Changing a nanobody against a dihydrolipoamide acyltransferase

The surface this nanobody covers is built from helices and loops, with a cluster of aromatic side chains bordered by prolines and polar residues. It belongs to the dihydrolipoamide acyltransferase component of the branched-chain alpha-keto acid dehydrogenase complex from Propionibacteriales. Nothing here rests on measurement, as every structure and outcome is a computed prediction.

The target sequence, possibly one domain of the protein: MSTLHTTTIGDGPARVVFLHGLFGQGKNFTAVARAISDLATSTLVDLPNHGRSPWTEDHTYPALAASVAELLRELDAPVCLVGHSMGGKVAMRTALDFPELVERLMVVDISPAVGLGSNFGPFFDALCGLDLAALSSRFEADELLRDGIPSDTVRGFLMQNLRHEMGPDGHRHWRWQMNLDVLRRELDGGIADWPVTDAIYDGPVLWVAGETSPYVREDAAPTMRALFPKYVQVTVKGAGHWVHSEQPGPFITVLRHFLTI

The starting nanobody (VHH): QVQLQESGGGVVGPGGSLRLACAFSGRTFSSFIMAWFRQTPGEERDFVAAIAWSDGSTSYGDFVEGRFTITRDNAKNTVNLQMNFLKPEDTADYYCAATEMLGIGGGYQYWGQGTQVTVSS

Predicted structure:
Amino acid sequence: MSTLHTTTIGDGPARVVFLHGLFGQGKNFTAVARAISDLATSTLVDLPNHGRSPWTEDHTYPALAASVAELLRELDAPVCLVGHSMGGKVAMRTALDFPELVERLMVVDISPAVGLGSNFGPFFDALCGLDLAALSSRFEADELLRDGIPSDTVRGFLMQNLRHEMGPDGHRHWRWQMNLDVLRRELDGGIADWPVTDAIYDGPVLWVAGETSPYVREDAAPTMRALFPKYVQVTVKGAGHWVHSEQPGPFITVLRHFLTI
Amino acid sequence: QVQLQESGGGVVGPGGSLRLACAFSGRTFSSFIMAWFRQTPGEERDFVAAIAWSDGSTSYGDFVEGRFTITRDNAKNTVNLQMNFLKPEDTADYYCAATEMLGIGGGYQYWGQGTQVTVSS
């Protein structure tokens, strides 16, 4: 029985499962899921070590894919699996290792390649350095994190993981909802990695690249073709890495079309 | 505070080459994406090229057709655009830009003032 936290939106006949990226949560896809609710019943997943899902020690793509597969077997699989960034790598690995569970795959702005983990080291330095026991307010946390995380939008996104919750002592305490210790340890390990595989996923695959993002790498195309021989790629004009947030209209249009093929 | 300054623009004949540079200063993170955009009068800004600061991954606009190369220089804190086989339609103001990878819905957060490239017969 899967222990992953999920939220279900919509009641359409297609079954869609959304996998978020590093520091994210299933709720990051709420607006997209609502926009397709006439076509699909969507499951928004909190991946291991994120959101309300369990904390685990093994944060490798094969292990993450196995956790997702356990969930998919409890749903009316096969499903349309949609993954962004780290969640895109999890989605790819799920389709490769458990192809019978995945009817079609959408990968948003990431390549099946080593990389991206070390980008986040400084964010972990800032987050881990925050003294939660001394923290008096969310506003104070925002101020204290500004030097390490100067972008307001990035800091706001990361602070979605900061919770003020009742402890066993009857008092509220600040905590990070995500497993910073494991995720930091795995930055240059499991998260950055792409373990080699000879598997092939023969189902439909749509790669969605942001026009201004370098993360669907041209030099990864031979690997993408070898692993996913039926993939097709679209590039969304005006979008960077967060395609579904930056260009939601075009993204939703592409997703709706993908669900009907 | 992140500041971006372009240089290297100028006038060149068709088929010529130019090298644009973007010097950046202030606080930067390995999670930055650095990019070049261009704009002609009365038109929307076009994406030219991007590079991830951390691992050097690159992307190019369709019109580039292999003619331009974006590179980074960690020692000099610069991002460069080598432009070869220039055409009159490449005439534009070229802007350097930067953003954080985790920025949601923001597009590029930081912009330079631009440098003019003119390709004239």

Numbering is sequential along each chain and follows no antibody scheme. Each candidate is made from the best design so far, the incumbent, and compared with it. Changes are always in the binder.

The first candidate combines G106→S and Y108→H in CDR3. G106 only grazes target E246, while Y108 rests against target T212 and hydrogen-bonds to its backbone. The pair is predicted to be severely damaging. No reliable pose emerges, and the effects of the two changes cannot be separated.

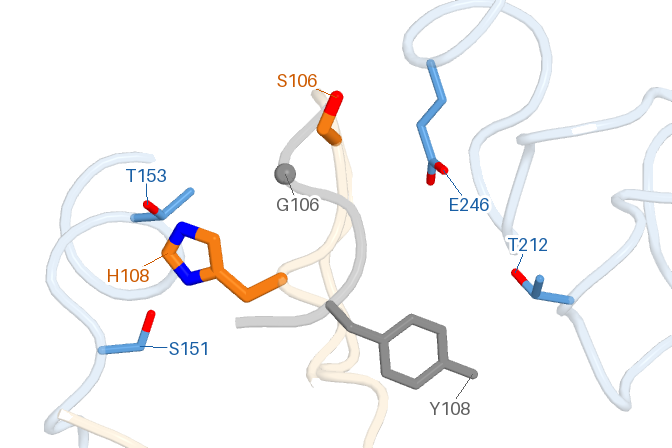
G106→S and Y108→H near target S151, T153, T212 and E246, with old side chains in gray, new ones in orange and target residues in blue. Throughout, dashed lines are the polar contacts of just the one model drawn; the text goes by what most predictions agree on, which may be fewer bonds.

Y108→F removes only the hydroxyl from the tyrosine that bonds to target T212. This is predicted to be damaging. The binder's placement becomes uncertain even though the ring remains, which suggests that the hydroxyl helps anchor it. The starting design remains the incumbent.

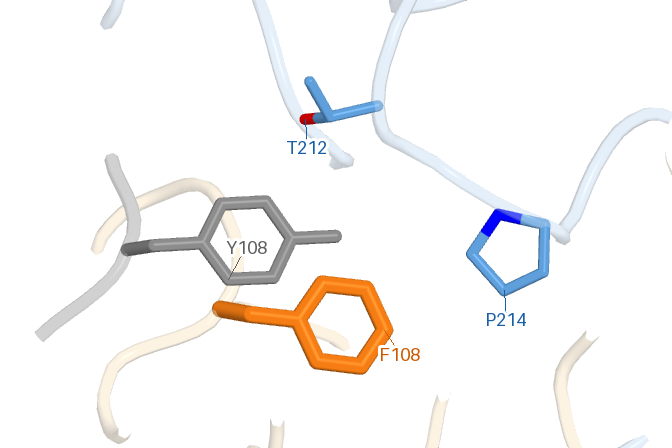
Y108→F beside target T212 and P214.

I104→P alters a CDR3 residue lying against target F157 and W242. The change is predicted to be advantageous and is carried forward. Proline keeps both aromatic partners, although binder M101 loses contact with target F120. Its ring probably stiffens the loop while still offering a nonpolar surface.

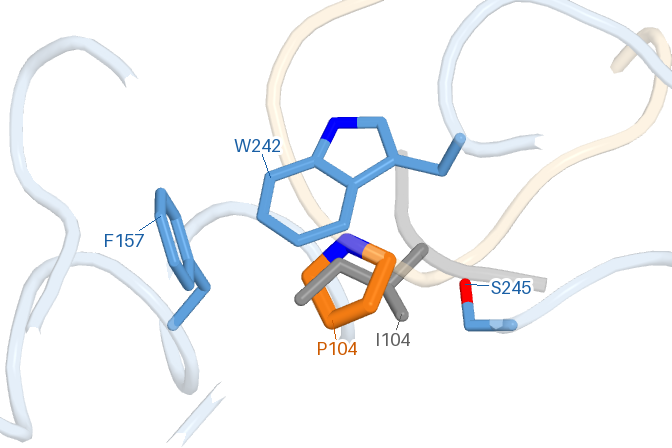
I104→P beside target F157, W242 and S245.

Y108→L puts a branched aliphatic group in place of the tyrosine bonded to the backbone of target T212. The predicted effect is severely damaging, and no dependable pose is found. Leucine has neither the hydroxyl nor the flat ring, so hydrophobicity alone seems insufficient here.

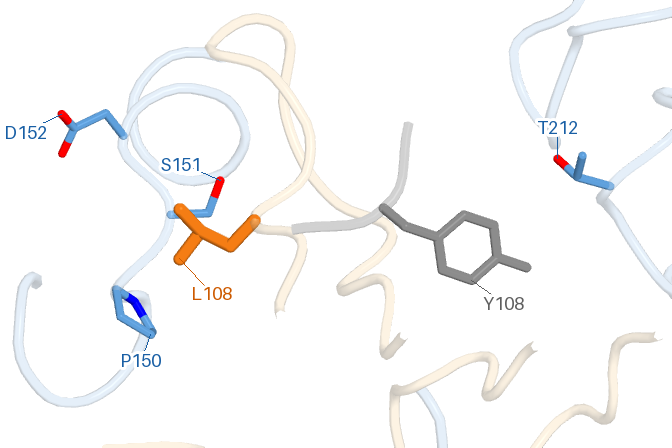
Y108→L laid onto the earlier design's pose, near target P150, S151, D152 and T212.

Q109→E turns a CDR3 amide that hydrogen-bonds to target S151 into a carboxylate. Predicted to be advantageous, this candidate becomes the incumbent. The bond to S151 persists, and the backbone of binder L102 gains one to target W242. Glutamate has the same reach as glutamine and may be a better acceptor for the serine.

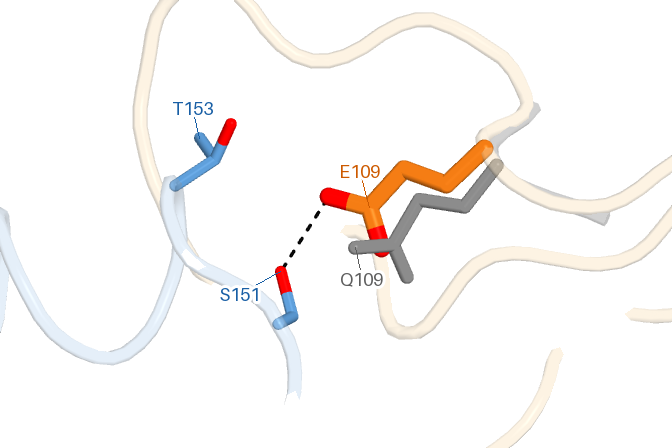
Q109→E beside target S151 and T153.

E100→D shortens an acidic CDR3 side chain that lies against target F123. It is predicted to be strongly damaging. Aspartate touches target V154 instead, and binder M101 loses target S213 and G240, while CDR1 gains contacts. Since the charge is unchanged, length probably matters to how the loop sits.

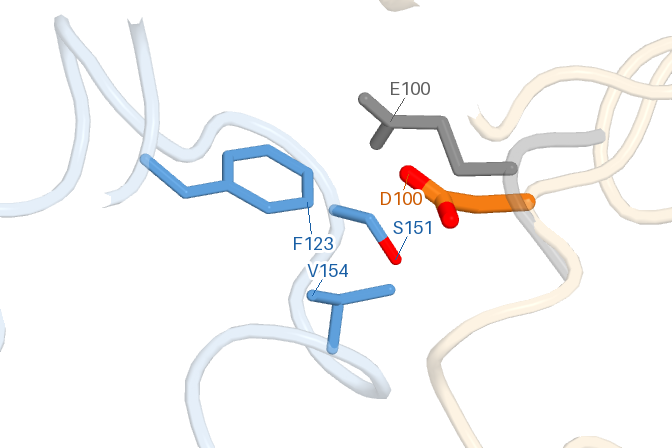
E100→D among target F123, S151 and V154.

S31→T adds a methyl group to a CDR1 residue that touches target N119. On this incumbent the change is predicted to be damaging, and serine stays. Threonine reaches target F120 and F123 as well as N119, so the contacts do not explain the result.

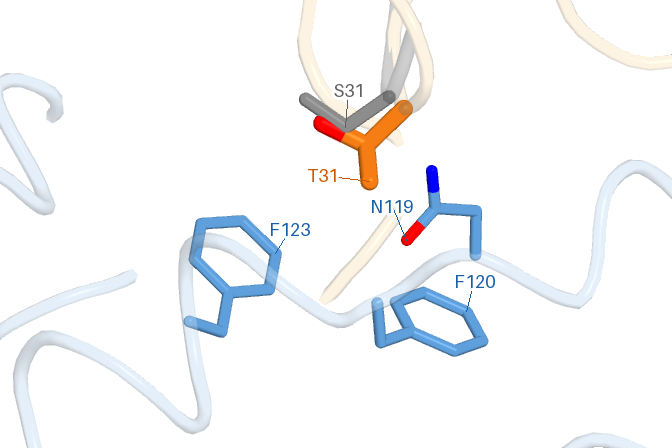
S31→T beside target N119, F120 and F123.

I33→M swaps a branched CDR1 side chain, seated on target P214 and Y215, for a longer, flexible one. The prediction is that this is strongly damaging. Methionine touches target S213 and P214 but leaves Y215, and binder M101 loses target S213, G240 and H241. The longer chain may disturb the fit of neighboring CDR3.

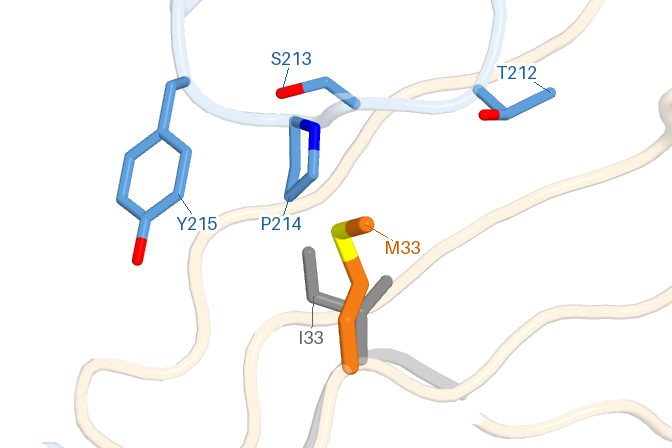
I33→M along target T212, S213, P214 and Y215.

Another candidate pairs T28→I in CDR1 with M101→I in CDR3. T28 has no lasting target contact, whereas M101 meets target S213, G240 and H241. Together the changes are predicted to be advantageous, and both are kept. I28 still has no steady partner, but I101 settles against target F120 and Y215 and takes over from binder L102 the backbone hydrogen bond to target W242. In CDR1, R27 gains a bond to the backbone of target D147, and F29 meets target P122 and P150. A better fit at position 101 and a shift in CDR1 are both plausible, and neither change can be credited alone.

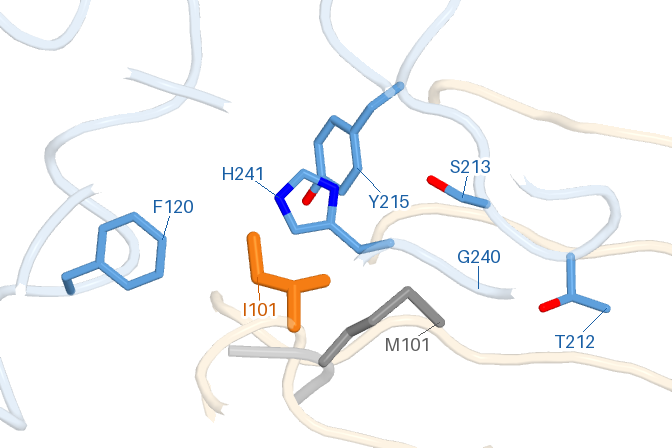
M101→I among target F120, T212, S213, Y215, G240 and H241.

S30→F places an aromatic ring where a CDR1 serine hydrogen-bonds to the backbone of target N119. This is predicted to be highly damaging. Phenylalanine leans on target P122 and gives up the bond, suggesting that this site suits a small polar residue.

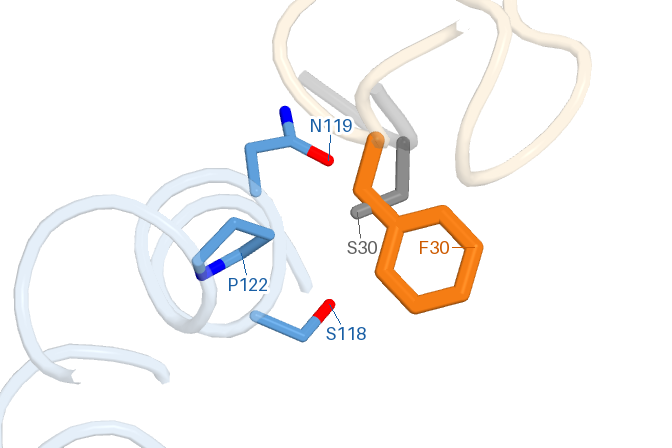
S30→F near target S118, N119 and P122.

A52→S adds a hydroxyl to a CDR2 residue that just brushes target P214. The predicted effect is damaging. Serine both touches and hydrogen-bonds to target Y215, but the bond may not repay the cost of stripping water from the hydroxyl.

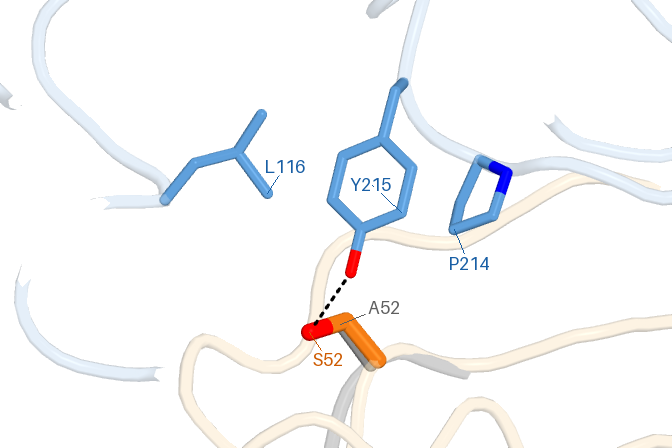
A52→S near target L116, P214 and Y215.

L102→Y and Y108→G come together in CDR3. L102 nestles among target F23, F120, F123, V154, F157 and L158, and Y108 bonds to the backbone of target T212. The combination is predicted to be severely damaging and yields no trustworthy pose. Tyrosine may be too large and polar for the pocket, and glycine removes a likely anchor, but their shares of the harm are unknown.

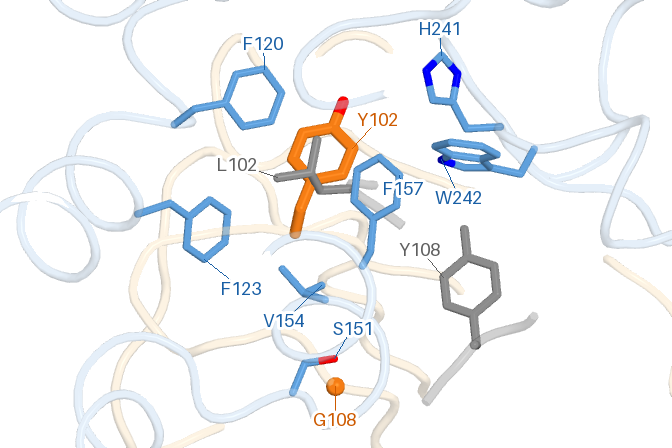
L102→Y and Y108→G laid onto the earlier design's pose, with target residues including F120, F123, V154 and F157.

S31→T returns on an incumbent that now carries I28 and I101, where the serine touches target N119 and F120. Here it is predicted to be advantageous and is adopted. Threonine again meets target N119, F120 and F123. Binder I101 gains target L116, and binder S30 now bonds to the side chain of target N119 instead of its backbone. Binder S54 loses its bond to that asparagine, and binder E100 loses target F123. The reversal suggests that the changes at 28 and 101, singly or together, let the surroundings accommodate the methyl group.

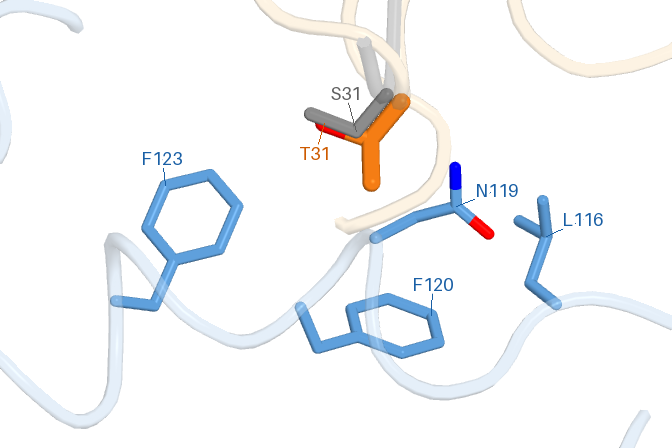
S31→T beside target L116, N119, F120 and F123.

E109→N replaces the glutamate bonded to target S151 with a shorter, neutral amide. It is predicted to be strongly damaging. Asparagine scarcely reaches S151, and binder I101 loses target L116, although binder S54 and L102 gain contacts. Lost reach and lost charge could both contribute.

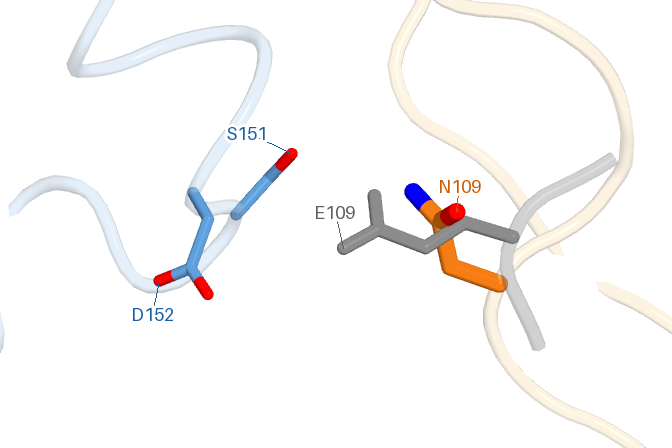
E109→N near target S151 and D152.

Y108→R puts a long, positively charged side chain in place of the ring that lies on target T212 and bonds to its backbone. The candidate is predicted to be severely damaging, and the binder cannot be placed with confidence. Arginine can donate hydrogen bonds, but probably cannot reproduce tyrosine's rigid geometry.

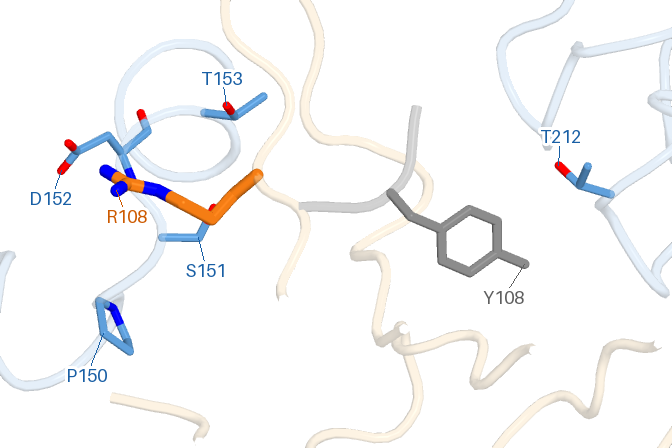
Y108→R laid onto the earlier design's pose, near target P150, S151, D152, T153 and T212.

G105→R introduces a large side chain at a CDR3 glycine that only skims target T153 and E246. This change is predicted to be highly damaging. Arginine contacts T153 and its backbone bonds to target S245, gains that leave the outcome unexplained. The loop may depend on glycine's small size or backbone freedom.

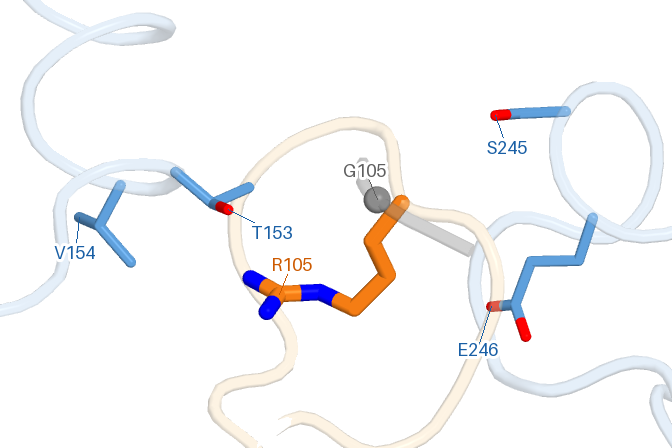
G105→R near target T153, V154, S245 and E246.

The best design overall carries T28→I, S31→T, M101→I, I104→P and Q109→E. Together these are predicted to be strongly advantageous over the start, and the interface is modelled with confidence.

Its sequence: QVQLQESGGGVVGPGGSLRLACAFSGRIFSTFIMAWFRQTPGEERDFVAAIAWSDGSTSYGDFVEGRFTITRDNAKNTVNLQMNFLKPEDTADYYCAATEILGPGGGYEYWGQGTQVTVSS

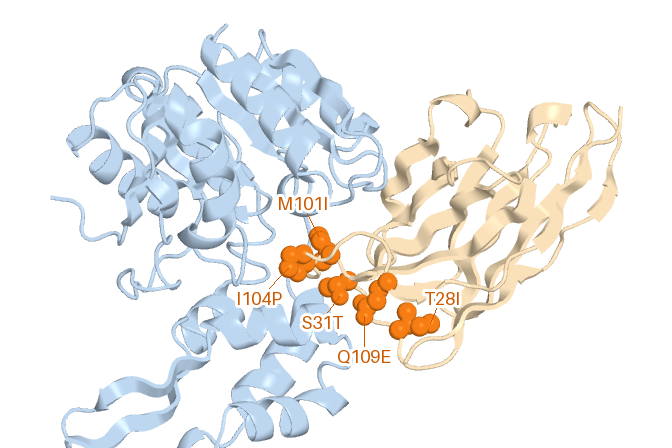
The whole final complex, with the target in pale blue, the binder in pale orange and the side chains that differ from the start as orange spheres.

Against this target, the predictions favor compact nonpolar CDR3 side chains on the aromatic cluster. Binder I101 lies against target L116, F120, Y215 and H241, binder L102 against target F23, F120, F123 and V154, and binder P104 against target F157 and W242. Around this core, they favor tyrosine at 108 to bond to the backbone of target T212, glutamate at 109 to reach target S151, and glutamate over aspartate at 100.

In CDR1, the predictions favor a small polar residue at 30 for target N119, isoleucine at 33 for target P214 and Y215, and threonine at 31 once I28 and I101 are present. Binder R27, F29 and S59 and framework F37 and F47 also contact the target, though no candidate tests them.

The predictions argue against replacing binder Y108, shortening the glutamates at 100 and 109, putting bulky side chains at 30 or 105, or making position 52 polar. They also show that extra contacts need not make a better design, and that a change rejected in one background can be favored in another.